The surface we are looking at belongs to a bacterial toxin 50 domain-containing protein. The patch covered by the binder spans helices, strands and loops, and is rich in lysine and arginine, with histidines, small polar residues and glycines among them.

Here is the target: MASAVKLGVKSPKVLKTFANTSNNISQKQLRHIRGNSRYRGGGYMESVEDAQEVLDAYKGGNATFLGVTSNGHQVVKVTNVKGTNVNLGAGVQAQETNVFIIKGSSKPSVVPTNPNWKP

And here is the starting design, a 90-residue minibinder: SDDDEDEIEELLRLFRQADDERAAERLAERMFERMLALADDARLARRLEKIRAKVRELLAAHPGERGEILEAALDIFEDGDFEDFDLDDQ

Computed backbone of the complex, before any changes:
């Protein structure tokens, strides 16, 4: 709860998701790791360790909360971690970003997204 | 099984590569048909049907987010984690 207050989050739904999110990146992250056999497109990170660093910042209150996607996933900015946004439907093949979607709660994963993401 | 999950993930890959909307719609529907066929819990199946309806709505409204929308449905199928796809949207 104290870390959620540091993020400036006031929505009860967002606070509940934050509280329930595991501290450890799940195996689903492999779908979003560069060069991994499970990669199926979309944004990616260079390593699971980079994804864990984003999750740590999120859980520790050191990420900037930007909002919630149409799917209900939280979006955060973590300025010291780099990911690659890929969105072929929008013409983006590889775009550096420090903005990430936090997906899942019991089995979290982190997906880089548009650096200019807005709700 | 692992083979069934690989098949569903391959449908996601094909969906992201589809270059026309009708092909993308057919692939999304095939993905849901496979997930529903594999659901062994009536509660999961009911939630997947509700998510299916919401995904159709979101894909129509947010074509630039198609891959992320469909992957969120896959995450719910794999985990049973119903963190907000927002079935009670206000």
């Amino acid at each position: 709860m104290a870390s959620a207050v540091k993020l400036g989050v006031k929505s009860p739904k967002v606070l509940k998701t934050f509280a329930n999110t595991s501290n450890n990146i799940s195996q689903k992250q492999l779908r979003h790791i560069r060069g991994n056999s499970r990669y199926r497109g979309g944004g990616y990170m260079e390593s699971v360790e980079d994804a864990q660093e984003v999750l740590d910042a999120y859980k520790g209150g050191n990420a900037t909360f930007l909002g919630v996607t149409s799917n209900g996933h939280q979006v955060v900015k973590v300025t010291n971690v780099k990911g690659t946004n890929v969105n072929l439907g929008a013409g983006v093949q590889a775009q550096e970003t420090n903005v990430f979607i936090i997906k899942g709660s019991s089995k979290p994963s982190v997906v880089p997204t548009n650096p200019n993401w807005k709700p | 099984s692992d083979d069934d999950e690989d098949e569903i993930e391959e449908l996601l890959r094909l969906f992201r590569q589809a270059d026309d909307e009708r092909a993308a719609e057919r692939l999304a529907e095939r993905m849901f048909e496979r997930m529903l066929a594999l659901a062994d819990d009536a509660r999961l199946a009911r939630r997947l049907e509700k998510i299916r309806a919401k995904v159709r709505e979101l894909l129509a409204a947010h074509p630039g987010e198609r891959g992320e929308i469909l992957e969120a449905a896959l995450d719910i199928f794999e985990d049973g984690d119903f963190e907000d796809f927002d079935l009670d949207d206000q």

Every structure and binding effect here was inferred by computation, and none was observed in an experiment.

At the start, the binder's fourth helix presented E71, D75 and E78 to a basic cluster on the target formed by K28, R31 and K103. From the first helix, R16 hydrogen-bonded to the target backbone at R40 and G41. A script chose the mutations, and each round was built on the best design so far, which I'll call the parent.

Round one combined E71V and A72Y, and the complex was predicted to hold together less tightly than the parent's. The binder's E71 had formed salt bridges with target R31 and K103 and a hydrogen bond with H32, none of which valine can make. Its neighbour A72 had only grazed target N71 and K103. The variant could not be placed reliably, and either mutation may have been responsible.

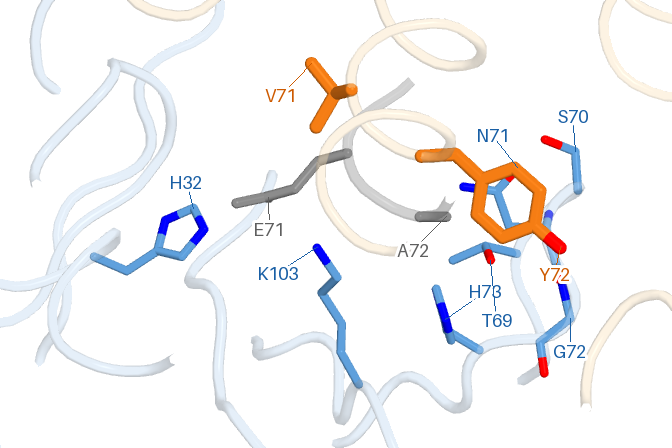
E71V and A72Y laid onto the parent's pose near target H32, N71 and K103, with old side chains gray, new ones orange and target residues blue. Here and below, any dashes link polar atoms that lie close in one sampled model; the text follows the consensus of the predictions, so the two can differ.

Given E68L and E71I in round two, the model expected greatly diminished binding. In the fourth helix, E68 had brushed target N71 and I101, while E71 engaged the basic cluster. No dependable pose emerged. Offering hydrocarbon in place of carboxylates plausibly suited this charged surface poorly.

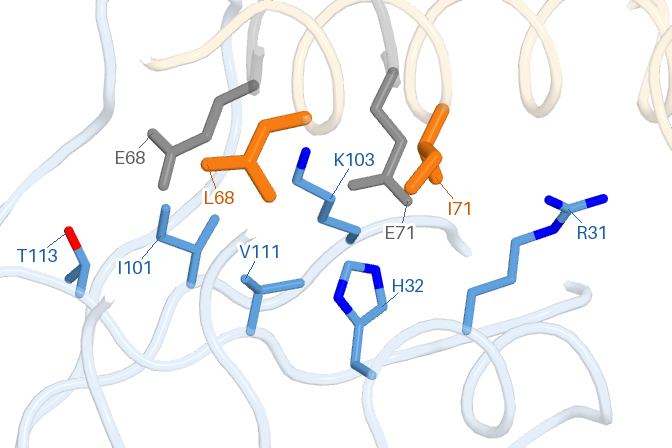
E68L and E71I with target R31, H32, I101 and K103.

In round three, R13I with A72V was predicted to reduce affinity. The binder's R13, in the first helix, had no lasting target contact, and A72 lay at the fringe of target N71 and K103. With the variant's placement uncertain, the contacts did not explain the loss.

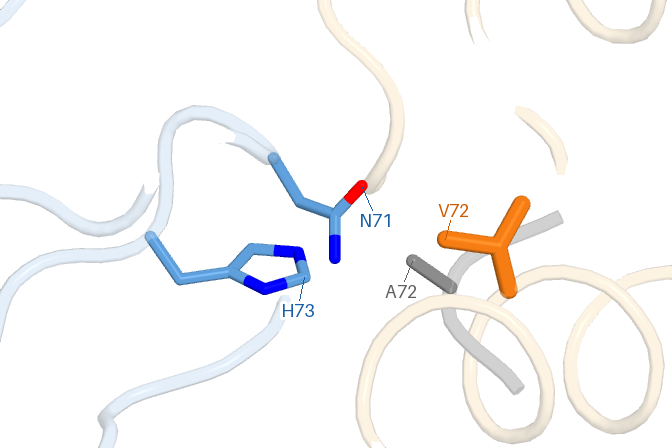
A72V beside target N71 and H73.

Round four tried G64H, which hindered binding in the prediction. This loop glycine had hydrogen-bonded through its backbone to target N87. Glycine can adopt backbone angles that other residues find costly, so histidine may have disturbed the loop, though the model offered no trustworthy pose to check.

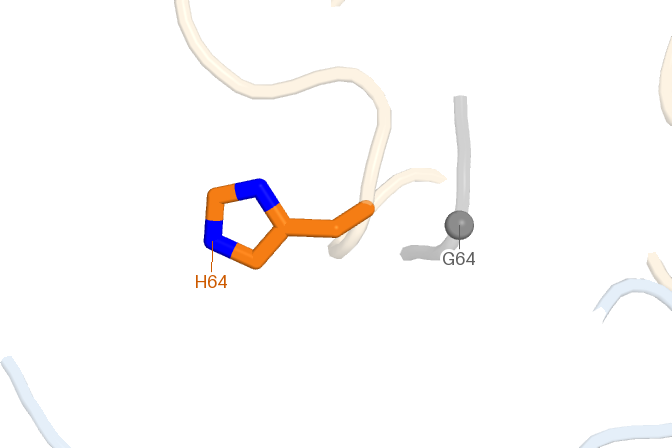
G64H, with no target residue near enough to be drawn.

For H62K, in round five, the computed result was much tighter binding. The loop histidine had rested against target S70, whereas the lysine hardly reached it. Elsewhere, binder E68 gained a salt bridge to K103, R16 settled against G42 and E71 against R31, while E83 lost its hydrogen bond to the S105 backbone. The benefit seemed to be indirect, perhaps because a flexible side chain let the neighbouring helix seat better. This variant became the parent.

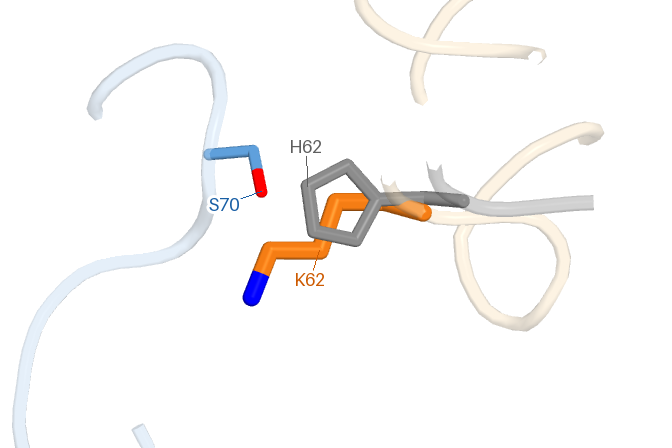
H62K next to target S70.

Round six brought E9D, whose predicted affinity was far lower than the parent's. From the first helix, E9 had formed salt bridges with target R31, R38 and R40. Aspartate kept only R40, the binder shifted, and despite some new contacts, the bonds from R16 to the R40 backbone and from E68 to K103 disappeared. The charge was unchanged, so the likely problem was reach, aspartate being one methylene shorter.

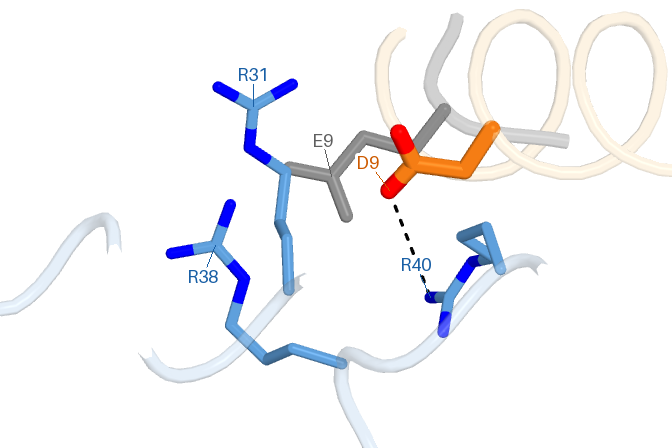
E9D with target R31, R38 and R40.

Round seven paired Q17E with A18T, and the modelled complex bound more tightly than the parent's. Position 17, ending the first helix, skimmed target L88 both before and after, and loop position 18 stayed out of steady contact. Farther away, binder K62 came to rest on S70, D81 hydrogen-bonded to S106, and D84 exchanged a bond to the G104 backbone for one to S105. Extra negative charge may have suited the basic target, but neither mutation was tested alone. Both were carried forward, along with H62K.

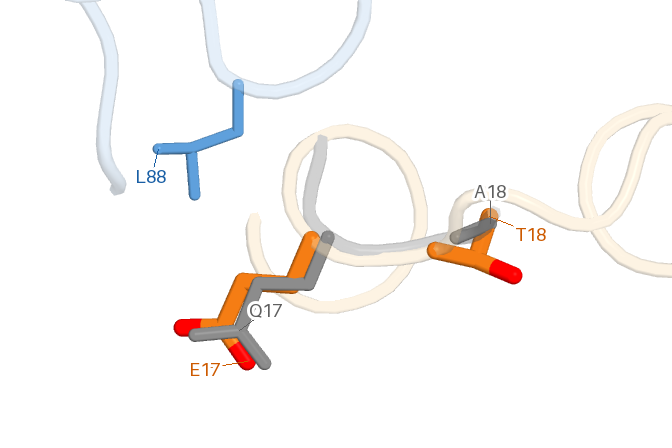
Q17E and A18T near target L88.

With E49A and A72D in round eight, the model expected sharply diminished binding. E49, in the third helix, had no regular partner on the target, and A72 had been just within reach of target N71, H73 and K103. The variant had no convincing pose, and the pairing left the cause open.

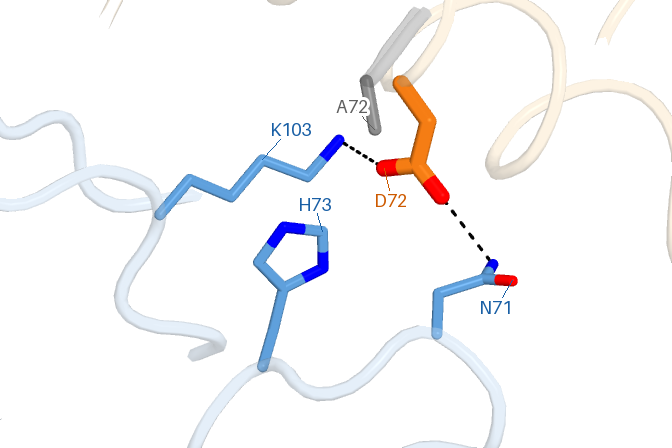
A72D with target N71, H73 and K103.

In round nine, V55A with E71I was predicted to reduce affinity greatly. V55, in the third helix, had made no persistent target contact, but isoleucine at 71 again removed the carboxylate that served target R31, H32 and K103. That was the more obvious suspect, although the pose was unresolved and a smaller residue at 55 could have loosened the binder's own fold.

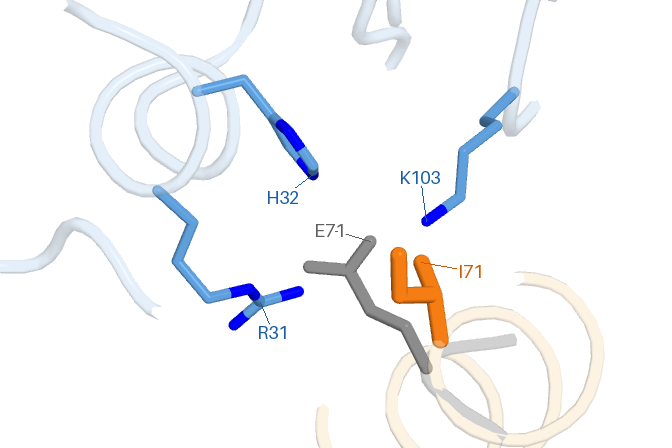
E71I laid onto the parent's pose, with target R31, H32 and K103.

Round ten tested L12F, which the model found to hinder binding severely. In the first helix, leucine had only glanced off target R40, and phenylalanine pressed against it. New contacts appeared along the fourth helix, but binder E9 lost R31 and R38, and R16 lost its bond to the R40 backbone. The ring probably crowded a spot where the polar contacts were worth more.

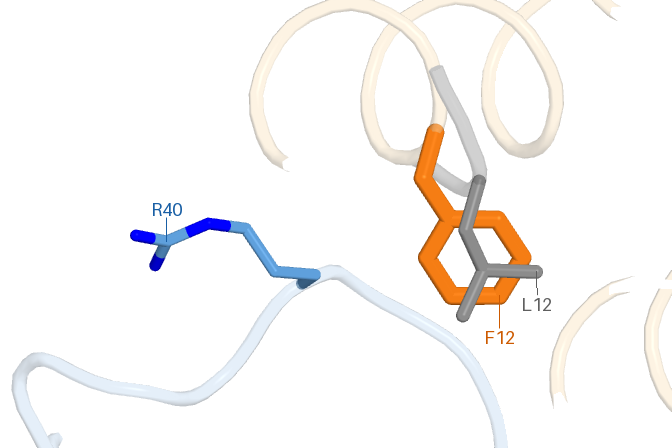
L12F beside target R40.

Round eleven joined G64H and E71I, and the computed binding was much weaker. The mutations altered the loop residue that bonded to target N87 and removed the glutamate facing R31, H32 and K103. No reliable pose was found. G64H alone had cost less, suggesting that E71I added harm, though that comparison involved an earlier parent.

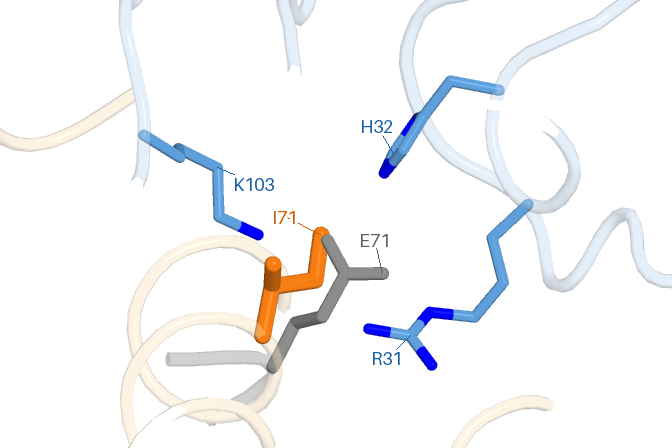
E71I laid onto the parent's pose, facing target R31, H32 and K103.

The round twelve variant, R16M, had a far lower predicted affinity than the parent. The arginine had hydrogen-bonded to the target backbone at R40 and G41 and lain against G41 and G42. Glycine leaves its backbone exposed, a good match for arginine's hydrogen-bond donors. Methionine is long too, but its side chain has no such donors, which may be why the model could not settle on a pose.

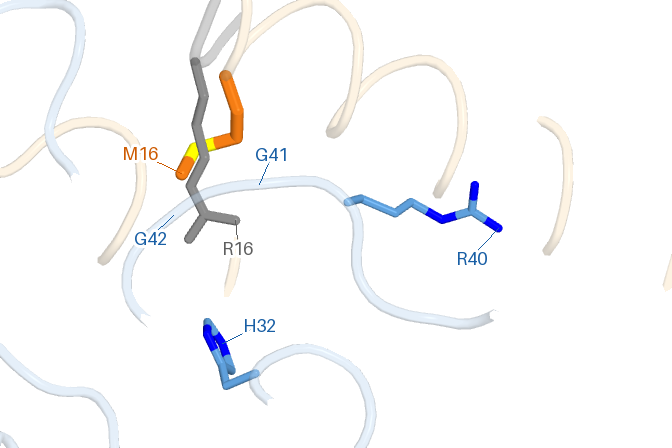
R16M with target R40, G41 and G42.

Round thirteen introduced D19R, and this complex was predicted to be much less tightly bound than the parent's. The loop aspartate had no steady partner, and arginine made only marginal contact with target L88, G89 and G91. Meanwhile, binder D81 lost its hold on S106, and D84 on G104 and S105. Reversing a charge near a basic target may have been unfavourable, but the local contacts did not account for those distant losses.

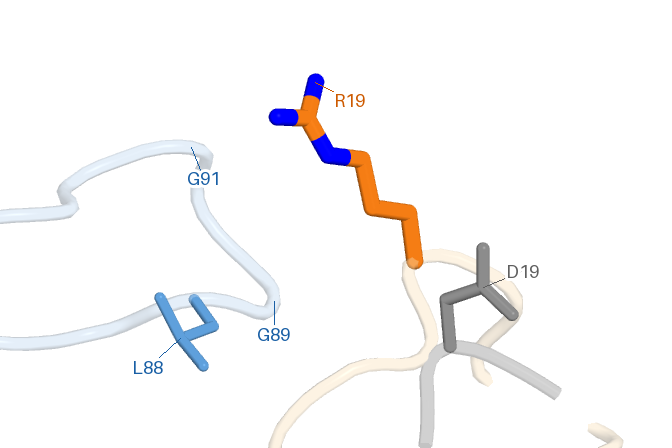
D19R near target L88, G89 and G91.

Given A72D alone, in round fourteen, the model expected strongly diminished binding. Where alanine had scarcely met the target, aspartate hydrogen-bonded to N71 and H73 and formed a salt bridge with K103. That sounds attractive, but binder E9 lost R31, L58 left N71, and K62 left S70. Tyrosine and valine here had also appeared in variants predicted to be weaker, so I would infer that anything larger than alanine risked disturbing the fit.

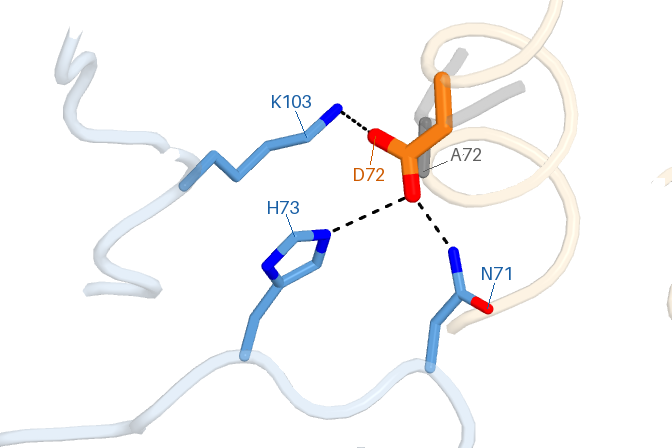
A72D among target N71, H73 and K103.

In round fifteen, K62H with D88E was predicted to cut affinity substantially. K62 had leaned on target S70, while the binder's D88, in its tail, had no consistent contact. The variant's pose was uncertain. Restoring histidine undid the round five mutation, which made it the likelier cause, although D88E could not be excluded.

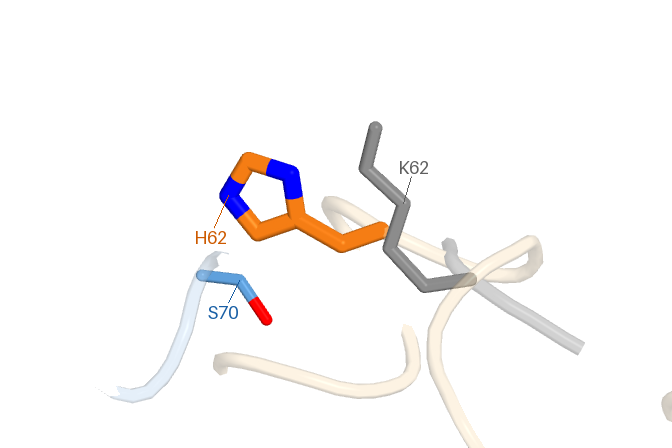
K62H beside target S70.

Round sixteen combined R16M and D19R, which together greatly hindered modelled binding. The binder gave up the side chain that bonded to the target's R40 and G41 backbone, and reversed the charge of a loop residue with no steady contact. No credible pose resulted. Each mutation had been unfavourable alone, and neither compensated for the other.

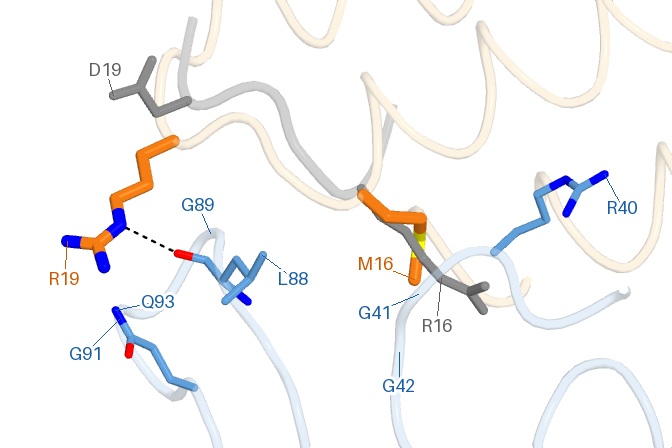
R16M and D19R with target R40, G41, G42, L88 and G89.

For D79E, in round seventeen, the calculation gave much weaker binding. In the fourth helix, D79 had formed salt bridges with target K28 and K107. Glutamate still touched both but kept only the bridge to K107. Binder D75 also lost its bridge to K28, which now paired with D84, and bonds to S105 and S106 were lost. The extra length apparently reshuffled a well-matched network.

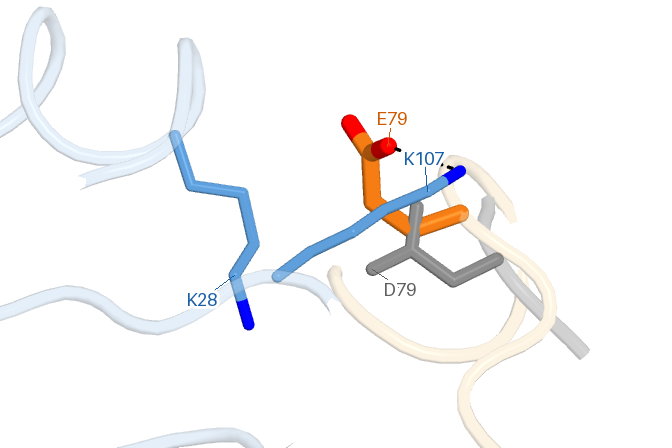
D79E with target K28 and K107.

The round eighteen variant, I69Y with D84E, was far below the parent in predicted affinity. In the fourth helix, tyrosine turned a faint contact into a hydrogen bond to the target's S70 backbone and closer contact with N71. In the tail, glutamate reached K28 and still bonded to H73 and G104, but gave up aspartate's bonds to S105. Binder E9 also lost R31, and L58 lost S70. The new contacts seemed not to repay the old ones, though the two mutations could not be separated.

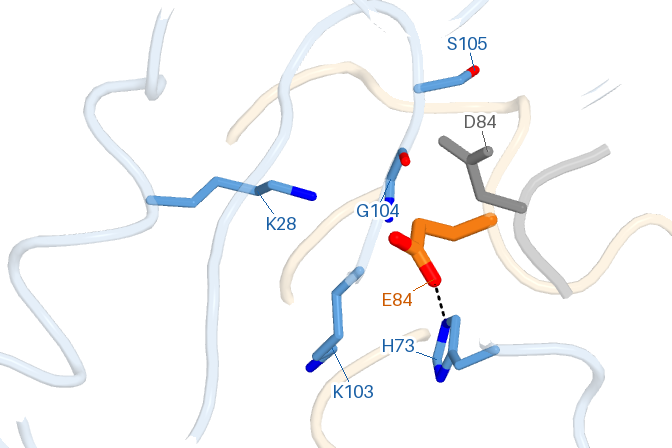
D84E with target K28, H73, G104 and S105.

The best design overall was therefore the one from round seven, carrying Q17E, A18T and H62K. Its predicted binding was far stronger than the starting design's, and its interface was modelled with confidence.

Here is its sequence: SDDDEDEIEELLRLFRETDDERAAERLAERMFERMLALADDARLARRLEKIRAKVRELLAAKPGERGEILEAALDIFEDGDFEDFDLDDQ

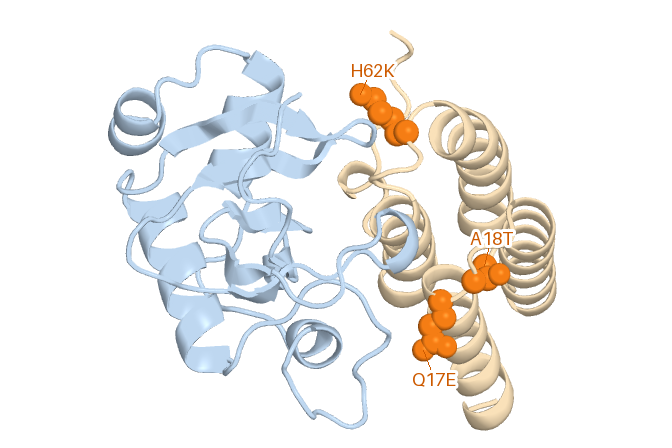
The whole final complex, with the target pale blue, the binder pale orange and the side chains that differ from the start as orange spheres.

So what did this target want from a binder? The predictions favoured acidic side chains facing its basic residues, with binder E68, E71, D75, E78 and D79 spread across target K28, R31, K103 and K107. Length mattered as well as charge: glutamate was preferred at 9, reaching target R31, R38 and R40, and aspartate at 79. At 16, they favoured arginine against the exposed backbone of the target's glycine loop.

Around that core, the best model had binder L58, K62 and E65 meeting target S70, and G64 bonding to N87. In the tail, D81 and D84 held target S106 and S105, and D86 paired with K13. Lysine was favoured over histidine at 62, as was the pairing of E17 with T18.

The predictions argued against phenylalanine at 12, arginine at 19, histidine at 64 and growth beyond alanine at 72. They also disfavoured every variant with a hydrophobic residue at 71, although that change was never tested alone. Above all, they favoured preserving the existing polar network, since a side chain that gained contacts of its own often did so while the binder lost others elsewhere.